# Shaping a nanobody against a RelE/StbE mRNA interferase

The target is the mRNA interferase RelE/StbE from Actinopolymorpha: MTYTLDWRENALNSLAGYLDDDRAGVREVFTVLDELTANPYPPYATKIGSALRLRIGRYRIVYEIEDHTVTVLVIHVGRTN

The starting binder is a nanobody (VHH): QVQLQESGGGVVGPGGSLRLACAFSGRNISDFILAWFRQTPGEERDFVAAINWATGRTSYGDFVEGRFTITRDNAKNTVNLQMNFLKPEDTADYYCAAADLASWNDDYDYWGQGTQVTVSS

Co-folded model of the target and the binder:
């Protein structure tokens, strides 16, 4: 089963804003998020309340899984300096 | 600067109901997951319920078994826990907690002081 990847506007804008100085890192984030559409429960994701968190290099992604709509919703993107 | 203030605790008989509230201040609440935990003396804290403020999505501890409902009140920046069909084993200090979506911690970043719920005949 393949999930649809969806975004809160703020999360997408944050990731897009990192393209200027870390194109390779941003591409890695997209690659891993694409992998989540096939398996949204990888062993390296940790739970916080209703959400899941994972680290991709210097990036941290928080997402939720909507089973009714078969959707992975990215709710937050952050990066270490 | 984030502050959490619980209220609504008290004493109730078995099968009764209580409604807890947690007031959040200091930052934009939509950047947080809000949760309730509980603790009895000598025990570790138990996860009760959580709500992602921005999406409204909720999660519950297994022992809740449909008896508790977490909700958000956008007008008051508060999270409520409606507790129904209370049992003596629900007796505990109930804590509000907040996890910053931007935080790199694997745990909740802020905690209130707690409110006591006692279920006795």
């Amino acid at each position: 089963m393949t999930y649809t990847l969806d975004w809160r506007e703020n999360a997408l804008n944050s990731l897009a804003g990192y393209l200027d100085d870390d194109r390779a890192g941003v591409r890695e984030v997209f690659t891993v998020l694409d992998e989540l559409t096939a398996n949204p429960y990888p062993p390296y994701a940790t739970k916080i309340g209703s959400a899941l968190r994972l680290r991709i290099g210097r990036y941290r992604i928080v997402y939720e899984i909507e089973d009714h709509t078969v959707t992975v919703l990215v709710i937050h993107v952050g990066r270490t300096n | 600067q984030v502050q959490l203030q619980e209220s609504g605790g008290g004493v109730v008989g078995p099968g009764g109901s209580l409604r807890l509230a947690c007031a959040f201040s200091g930052r934009n609440i939509s950047d947080f997951i809000l949760a309730w935990f509980r603790q009895t003396p000598g025990e570790e804290r138990d996860f009760v319920a959580a709500i992602n403020w921005a999406t409204g999505r909720t999660s519950y501890g297994d022992f809740v078994e449909g008896r508790f409902t977490i909700t958000r009140d956008n007008a008051k920046n508060t999270v409520n826990l409606q507790m129904n069909f209370l049992k003596p084993e629900d007796t505990a200090d109930y804590y509000c907690a907040a996890a910053d979506l931007a935080s790199w911690n694997d745990d909740y970043d802020y905690w209130g002081q707690g409110t006591q719920v006692t279920v006795s005949s």

The site spans several target strands, including I48, R53, R55, R60, E64 and H76, and loop residues such as R8, G49 and S50. Nanobody numbering is sequential along the chain. All structures and outcomes here are computed, and none comes from an experiment. Each mutant is compared with the working design, the best so far.

## The strand and loop from I48 to S50

Problem: The binder's R57, in CDR2, touches target S50 and E64 and forms a salt bridge with E66. What does R57K do?

Solution: It is predicted to be neutral, and R57 stays. Lysine keeps those contacts and adds a hydrogen bond to the target's I65 backbone, suggesting that either long, positive side chain serves.

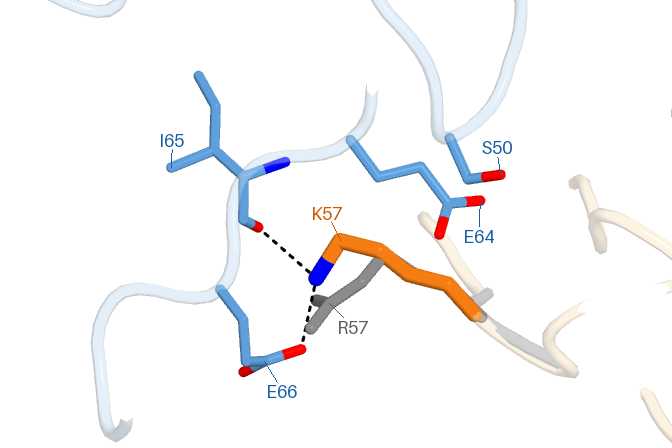
R57K beside target S50, E64, I65 and E66, with the old side chain gray, the new one orange and the target's residues blue. These views use one predicted model apiece and draw its polar contacts as dashes; only those that persist from model to model count as bonds in the text.

Problem: Y108, in CDR3, rests against target I48 and hydrogen-bonds to the G49 backbone. How does Y108L fare?

Solution: It ranks far worse, and no reliable bound arrangement emerges. Leucine lacks both the ring and the hydroxyl, so either loss could matter.

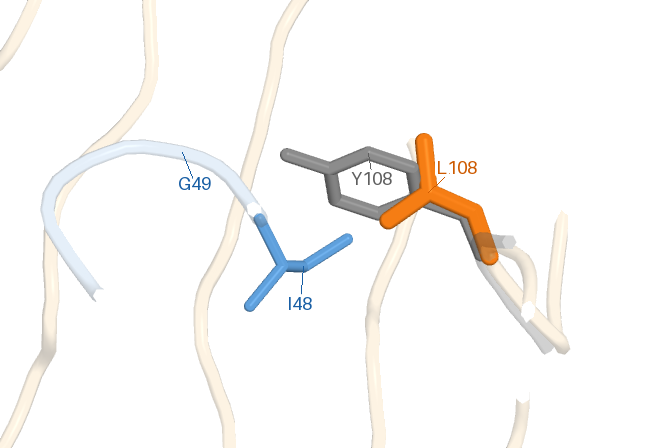
Y108L, laid onto the earlier design's pose, near target I48 and G49.

Problem: I33, in CDR1, also lies against target I48. What follows from I33S?

Solution: Binding is predicted to weaken greatly, and the nanobody's placement becomes uncertain. A small, polar serine probably cannot cover I48 as isoleucine does.

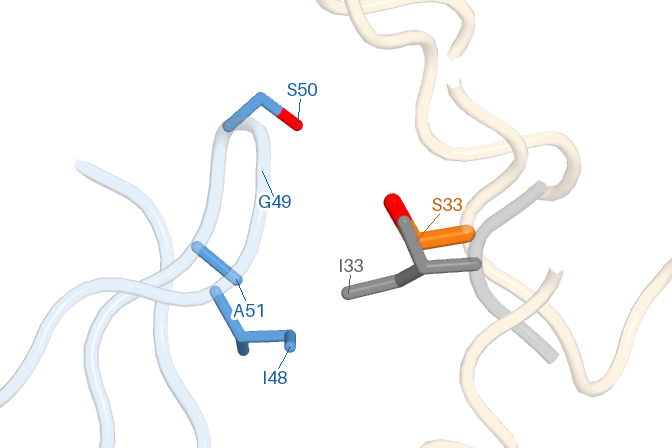
I33S near target I48, G49, S50 and A51.

## The flanks at R8, H76 and G49

Problem: A54 in CDR2 only grazes target R8, and A102 in CDR3 only grazes target H76. What happens with A54D and A102D together?

Solution: The mutant ranks better and becomes the working design. D54 forms a salt bridge with R8, while D102 lies against H76 and hydrogen-bonds to it. Both carboxylates find plausible partners, but their separate contributions are unknown.

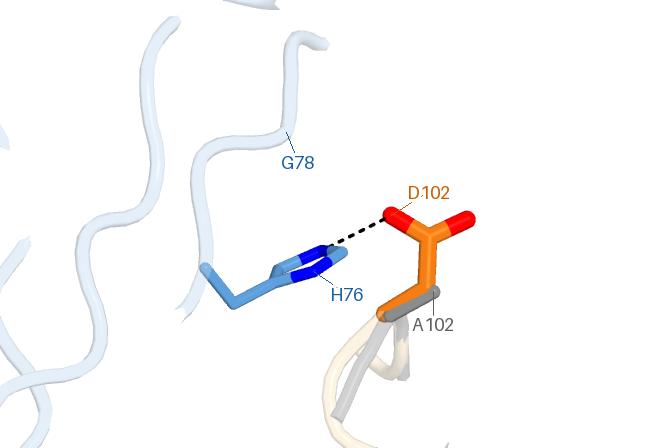
A102D near target H76 and G78.

Problem: Y108 still contacts target I48 and the G49 backbone. What is the effect of Y108F?

Solution: The mutant is predicted to bind much worse. The ring still meets I48, and binder W104 gains contact with target R58, but the bond to G49 disappears. That points to the hydroxyl, which leucine also lacks.

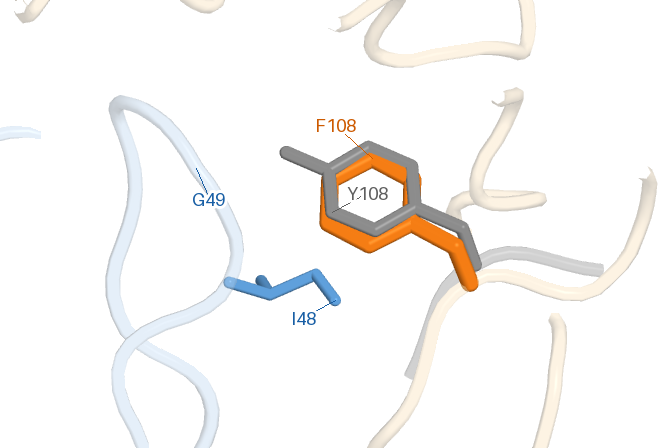
Y108F beside target I48 and G49.

## Around E64 and R60

Problem: N52, in CDR2, sits against target E64 and hydrogen-bonds to it. Where does N52P leave the design?

Solution: It ranks worse. Proline hardly reaches S50 or E64, and although binder T55 and L101 gain hydrophobic contacts, A50 and S59 lose their hold on target G49. Proline cannot donate a hydrogen bond and may also distort the loop.

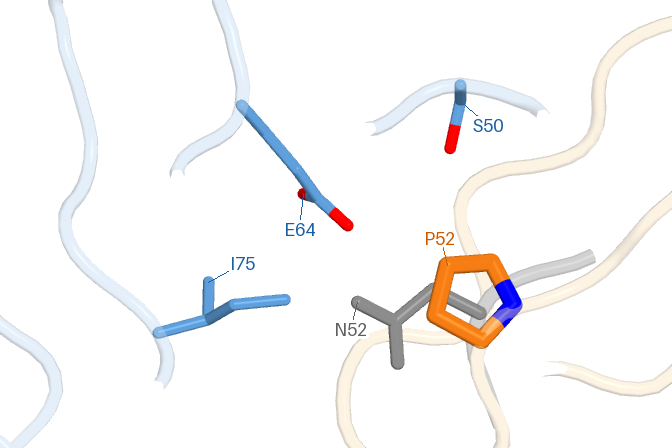
N52P near target S50, E64 and I75.

Problem: T55, in CDR2, hydrogen-bonds to target E64, while S103, in CDR3, now only brushes R53 and R60. How do T55E and S103Q fare together?

Solution: The pair is predicted to be strongly deleterious. The nanobody shifts, E55 finds no lasting partner, Q103 meets target T80, and binder R57 loses contacts with S50 and E66. Repulsion between E55 and E64 is plausible, though either mutation could be responsible.

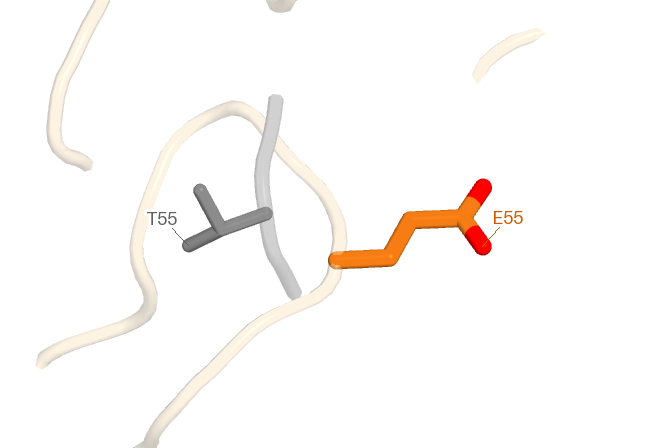
T55E, with the old binder laid onto the new pose and no target residue close enough to be drawn.

Problem: N52 bonds to target E64, and Y108 to the G49 backbone. What comes of combining N52H and Y108F?

Solution: The mutant ranks far worse and yields no dependable model of the complex. Y108F alone already ranks far worse, so this says little about histidine.

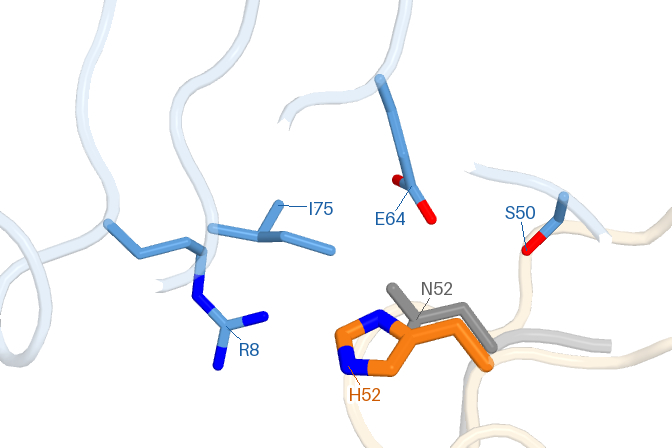
N52H near target R8, S50, E64 and I75.

Problem: S103 makes only glancing contact with target R53 and R60. What does S103Q do alone?

Solution: It is predicted to weaken binding greatly. Yet the Q103 backbone bonds to both arginines, and binder L101 gains contacts with V62 and H76, so the contacts do not explain the result. This mutation could account for the earlier pair's fall without T55E.

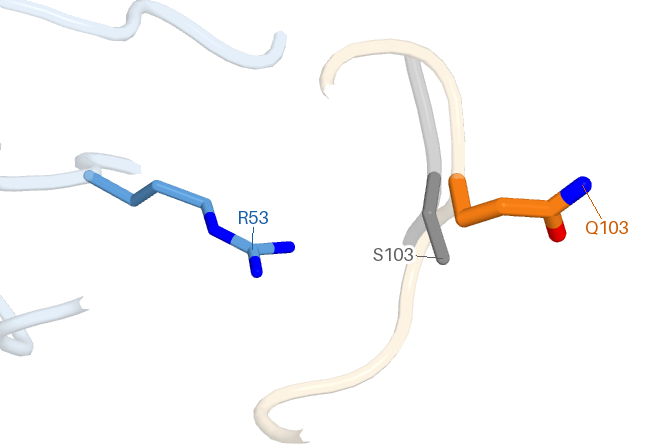
S103Q beside target R53.

Problem: N52 donates a hydrogen bond to the acidic target residue E64. How does N52R compare?

Solution: It ranks far worse, with no trustworthy pose. Arginine complements the charge but is probably too long for the space.

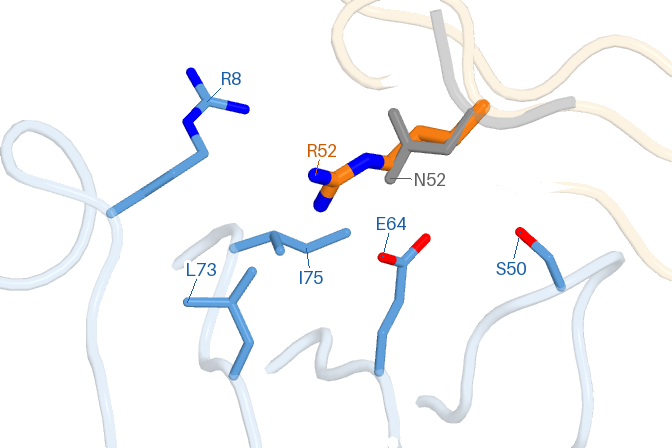
N52R near target R8, S50, E64, L73 and I75.

Problem: With N52 still against target E64, what is the effect of N52T?

Solution: The mutant is predicted to bind better and becomes the working design. T52 keeps the E64 contacts and adds a hydrogen bond to target S50. In CDR3, D102 gains a salt bridge and a backbone bond to R60, and W104 trades target R79 for R58. A compact hydrogen-bond donor seems to fit here where proline and arginine do not.

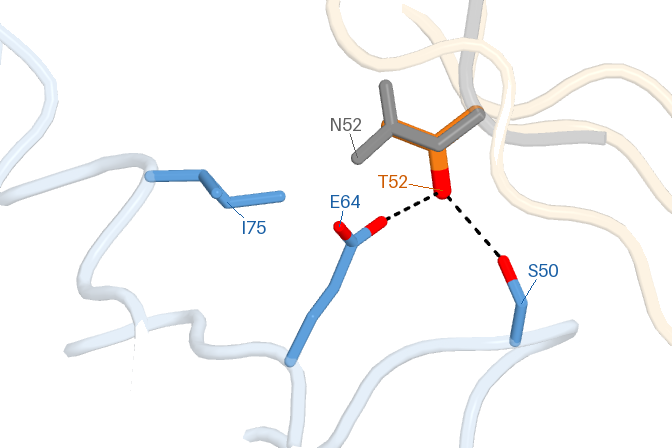
N52T beside target S50, E64 and I75.

Problem: S103 still lies just within reach of target R53 and R60. What follows from S103K?

Solution: The mutation is predicted to be deleterious. The K103 backbone bonds to R53, but the salt bridge from D102 to R60 goes, as do the contacts of W104 with R58 and S59 with G49. Lysine's length, or its charge among arginines, may unsettle the loop.

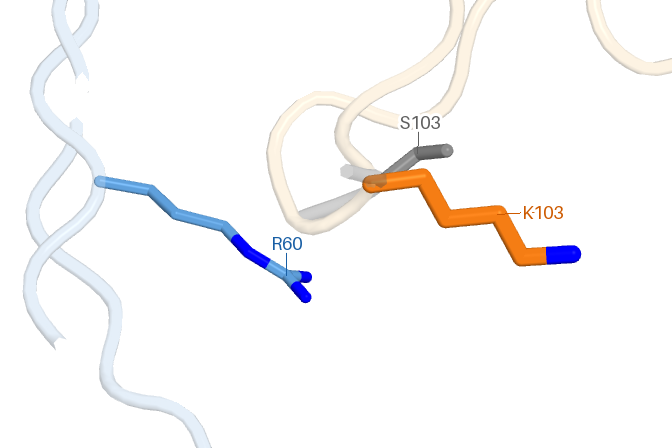
S103K near target R60.

Problem: T55 touches target E64 and hydrogen-bonds to it. How does T55D fare?

Solution: It ranks far worse. D55 forms a salt bridge with target R8 but puts a negative charge close to E64, and binder T52 no longer nestles against that glutamate. Swapping a hydrogen bond for repulsion probably outweighs the new bridge, which would fit T55E too.

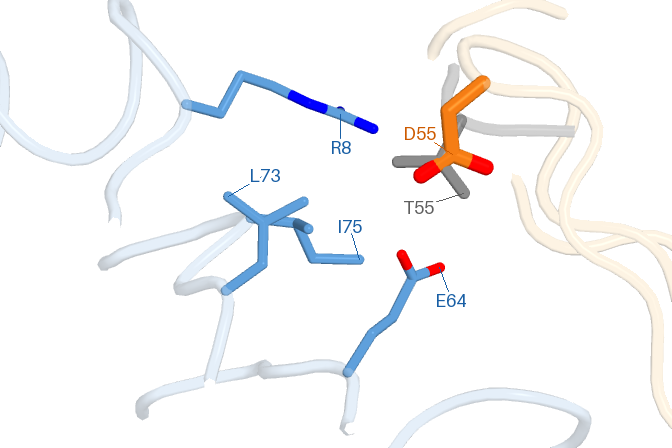
T55D near target R8, E64, L73 and I75.

## The S50 loop and the basic patch

Problem: T58, in CDR2, scarcely meets target S50. What does T58A do?

Solution: It ranks about the same, so T58 stays. Alanine is equally peripheral, suggesting that this side chain contributes little, although the binder's S103 backbone gains a bond to R60.

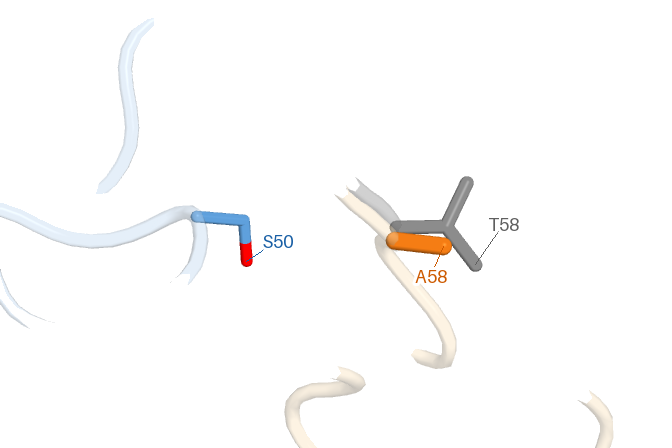
T58A near target S50.

Problem: S103 only skims target R53 and R60. How does S103N compare?

Solution: The mutant is predicted to bind worse. Its backbone bonds to R53 and no lost contact accounts for the decline. As with glutamine and lysine, the loop may simply favor something smaller.

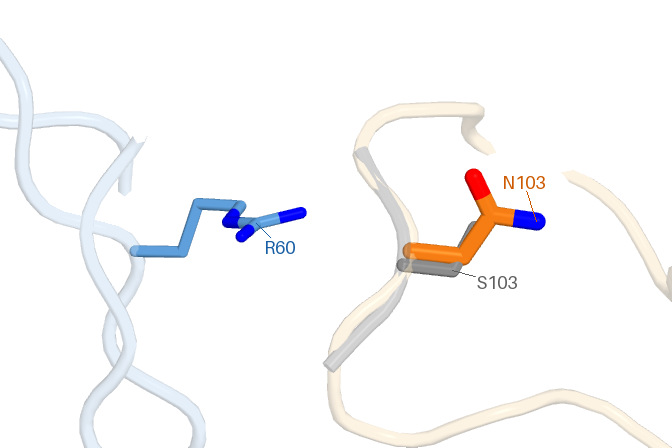
S103N near target R60.

Problem: S59, in CDR2, bonds to the target's G49 backbone and touches S50, while S103 sits loosely by R53 and R60. What comes of S59R with S103M?

Solution: The pair ranks worse. R59 keeps serine's contacts but approaches the positive target K47, and M103 hardly touches R53. In CDR3, D100 loses its backbone bond to R53, D102 its bridge to R60, and W104 its contact with R58. Repulsion at 59 or bulk at 103 could be responsible.

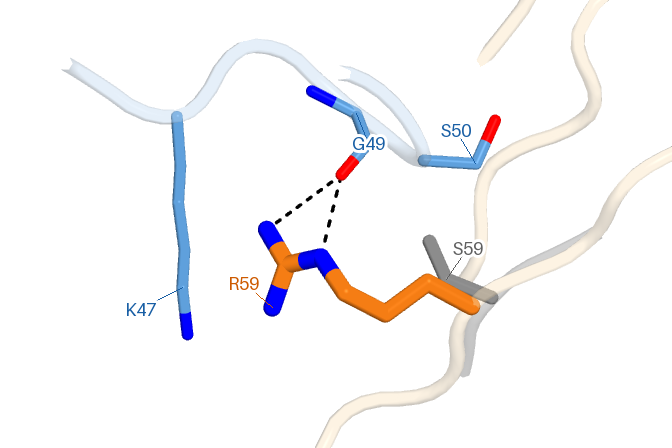
S59R near target K47, G49 and S50.

## The whole interface

The best design carries N52T, A54D and A102D, ranks far better than the start, and has a confidently predicted interface: QVQLQESGGGVVGPGGSLRLACAFSGRNISDFILAWFRQTPGEERDFVAAITWDTGRTSYGDFVEGRFTITRDNAKNTVNLQMNFLKPEDTADYYCAAADLDSWNDDYDYWGQGTQVTVSS

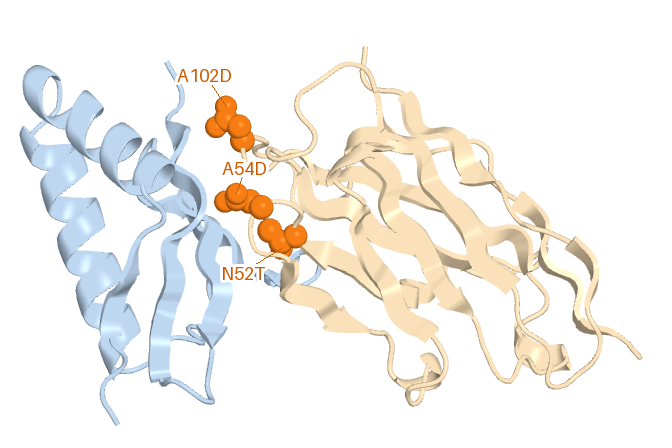
The final complex, with the target pale blue, the binder pale orange and the side chains that differ from the start as orange spheres.

The predictions favor hydrophobic cover for target I48, from binder I33 and Y108, with the tyrosine hydroxyl bonding to G49. Around target E64 and E66, they favor compact hydrogen-bond donors at 52 and 55, threonine at both, and arginine or lysine at 57.

Aspartates at 54 and 102, tested only together, are favored opposite target R8 and opposite R60 and H76. Binder L101, W104 and D106 are never varied, but in the model L101 covers V62 and H76, W104 lies across R55, R58, Y59 and R60, and D106 pairs with R55.

The predictions argue against serine at 33, losing the hydroxyl at 108, proline or arginine at 52, an acid at 55, and anything larger than serine at 103, even when the change adds contacts.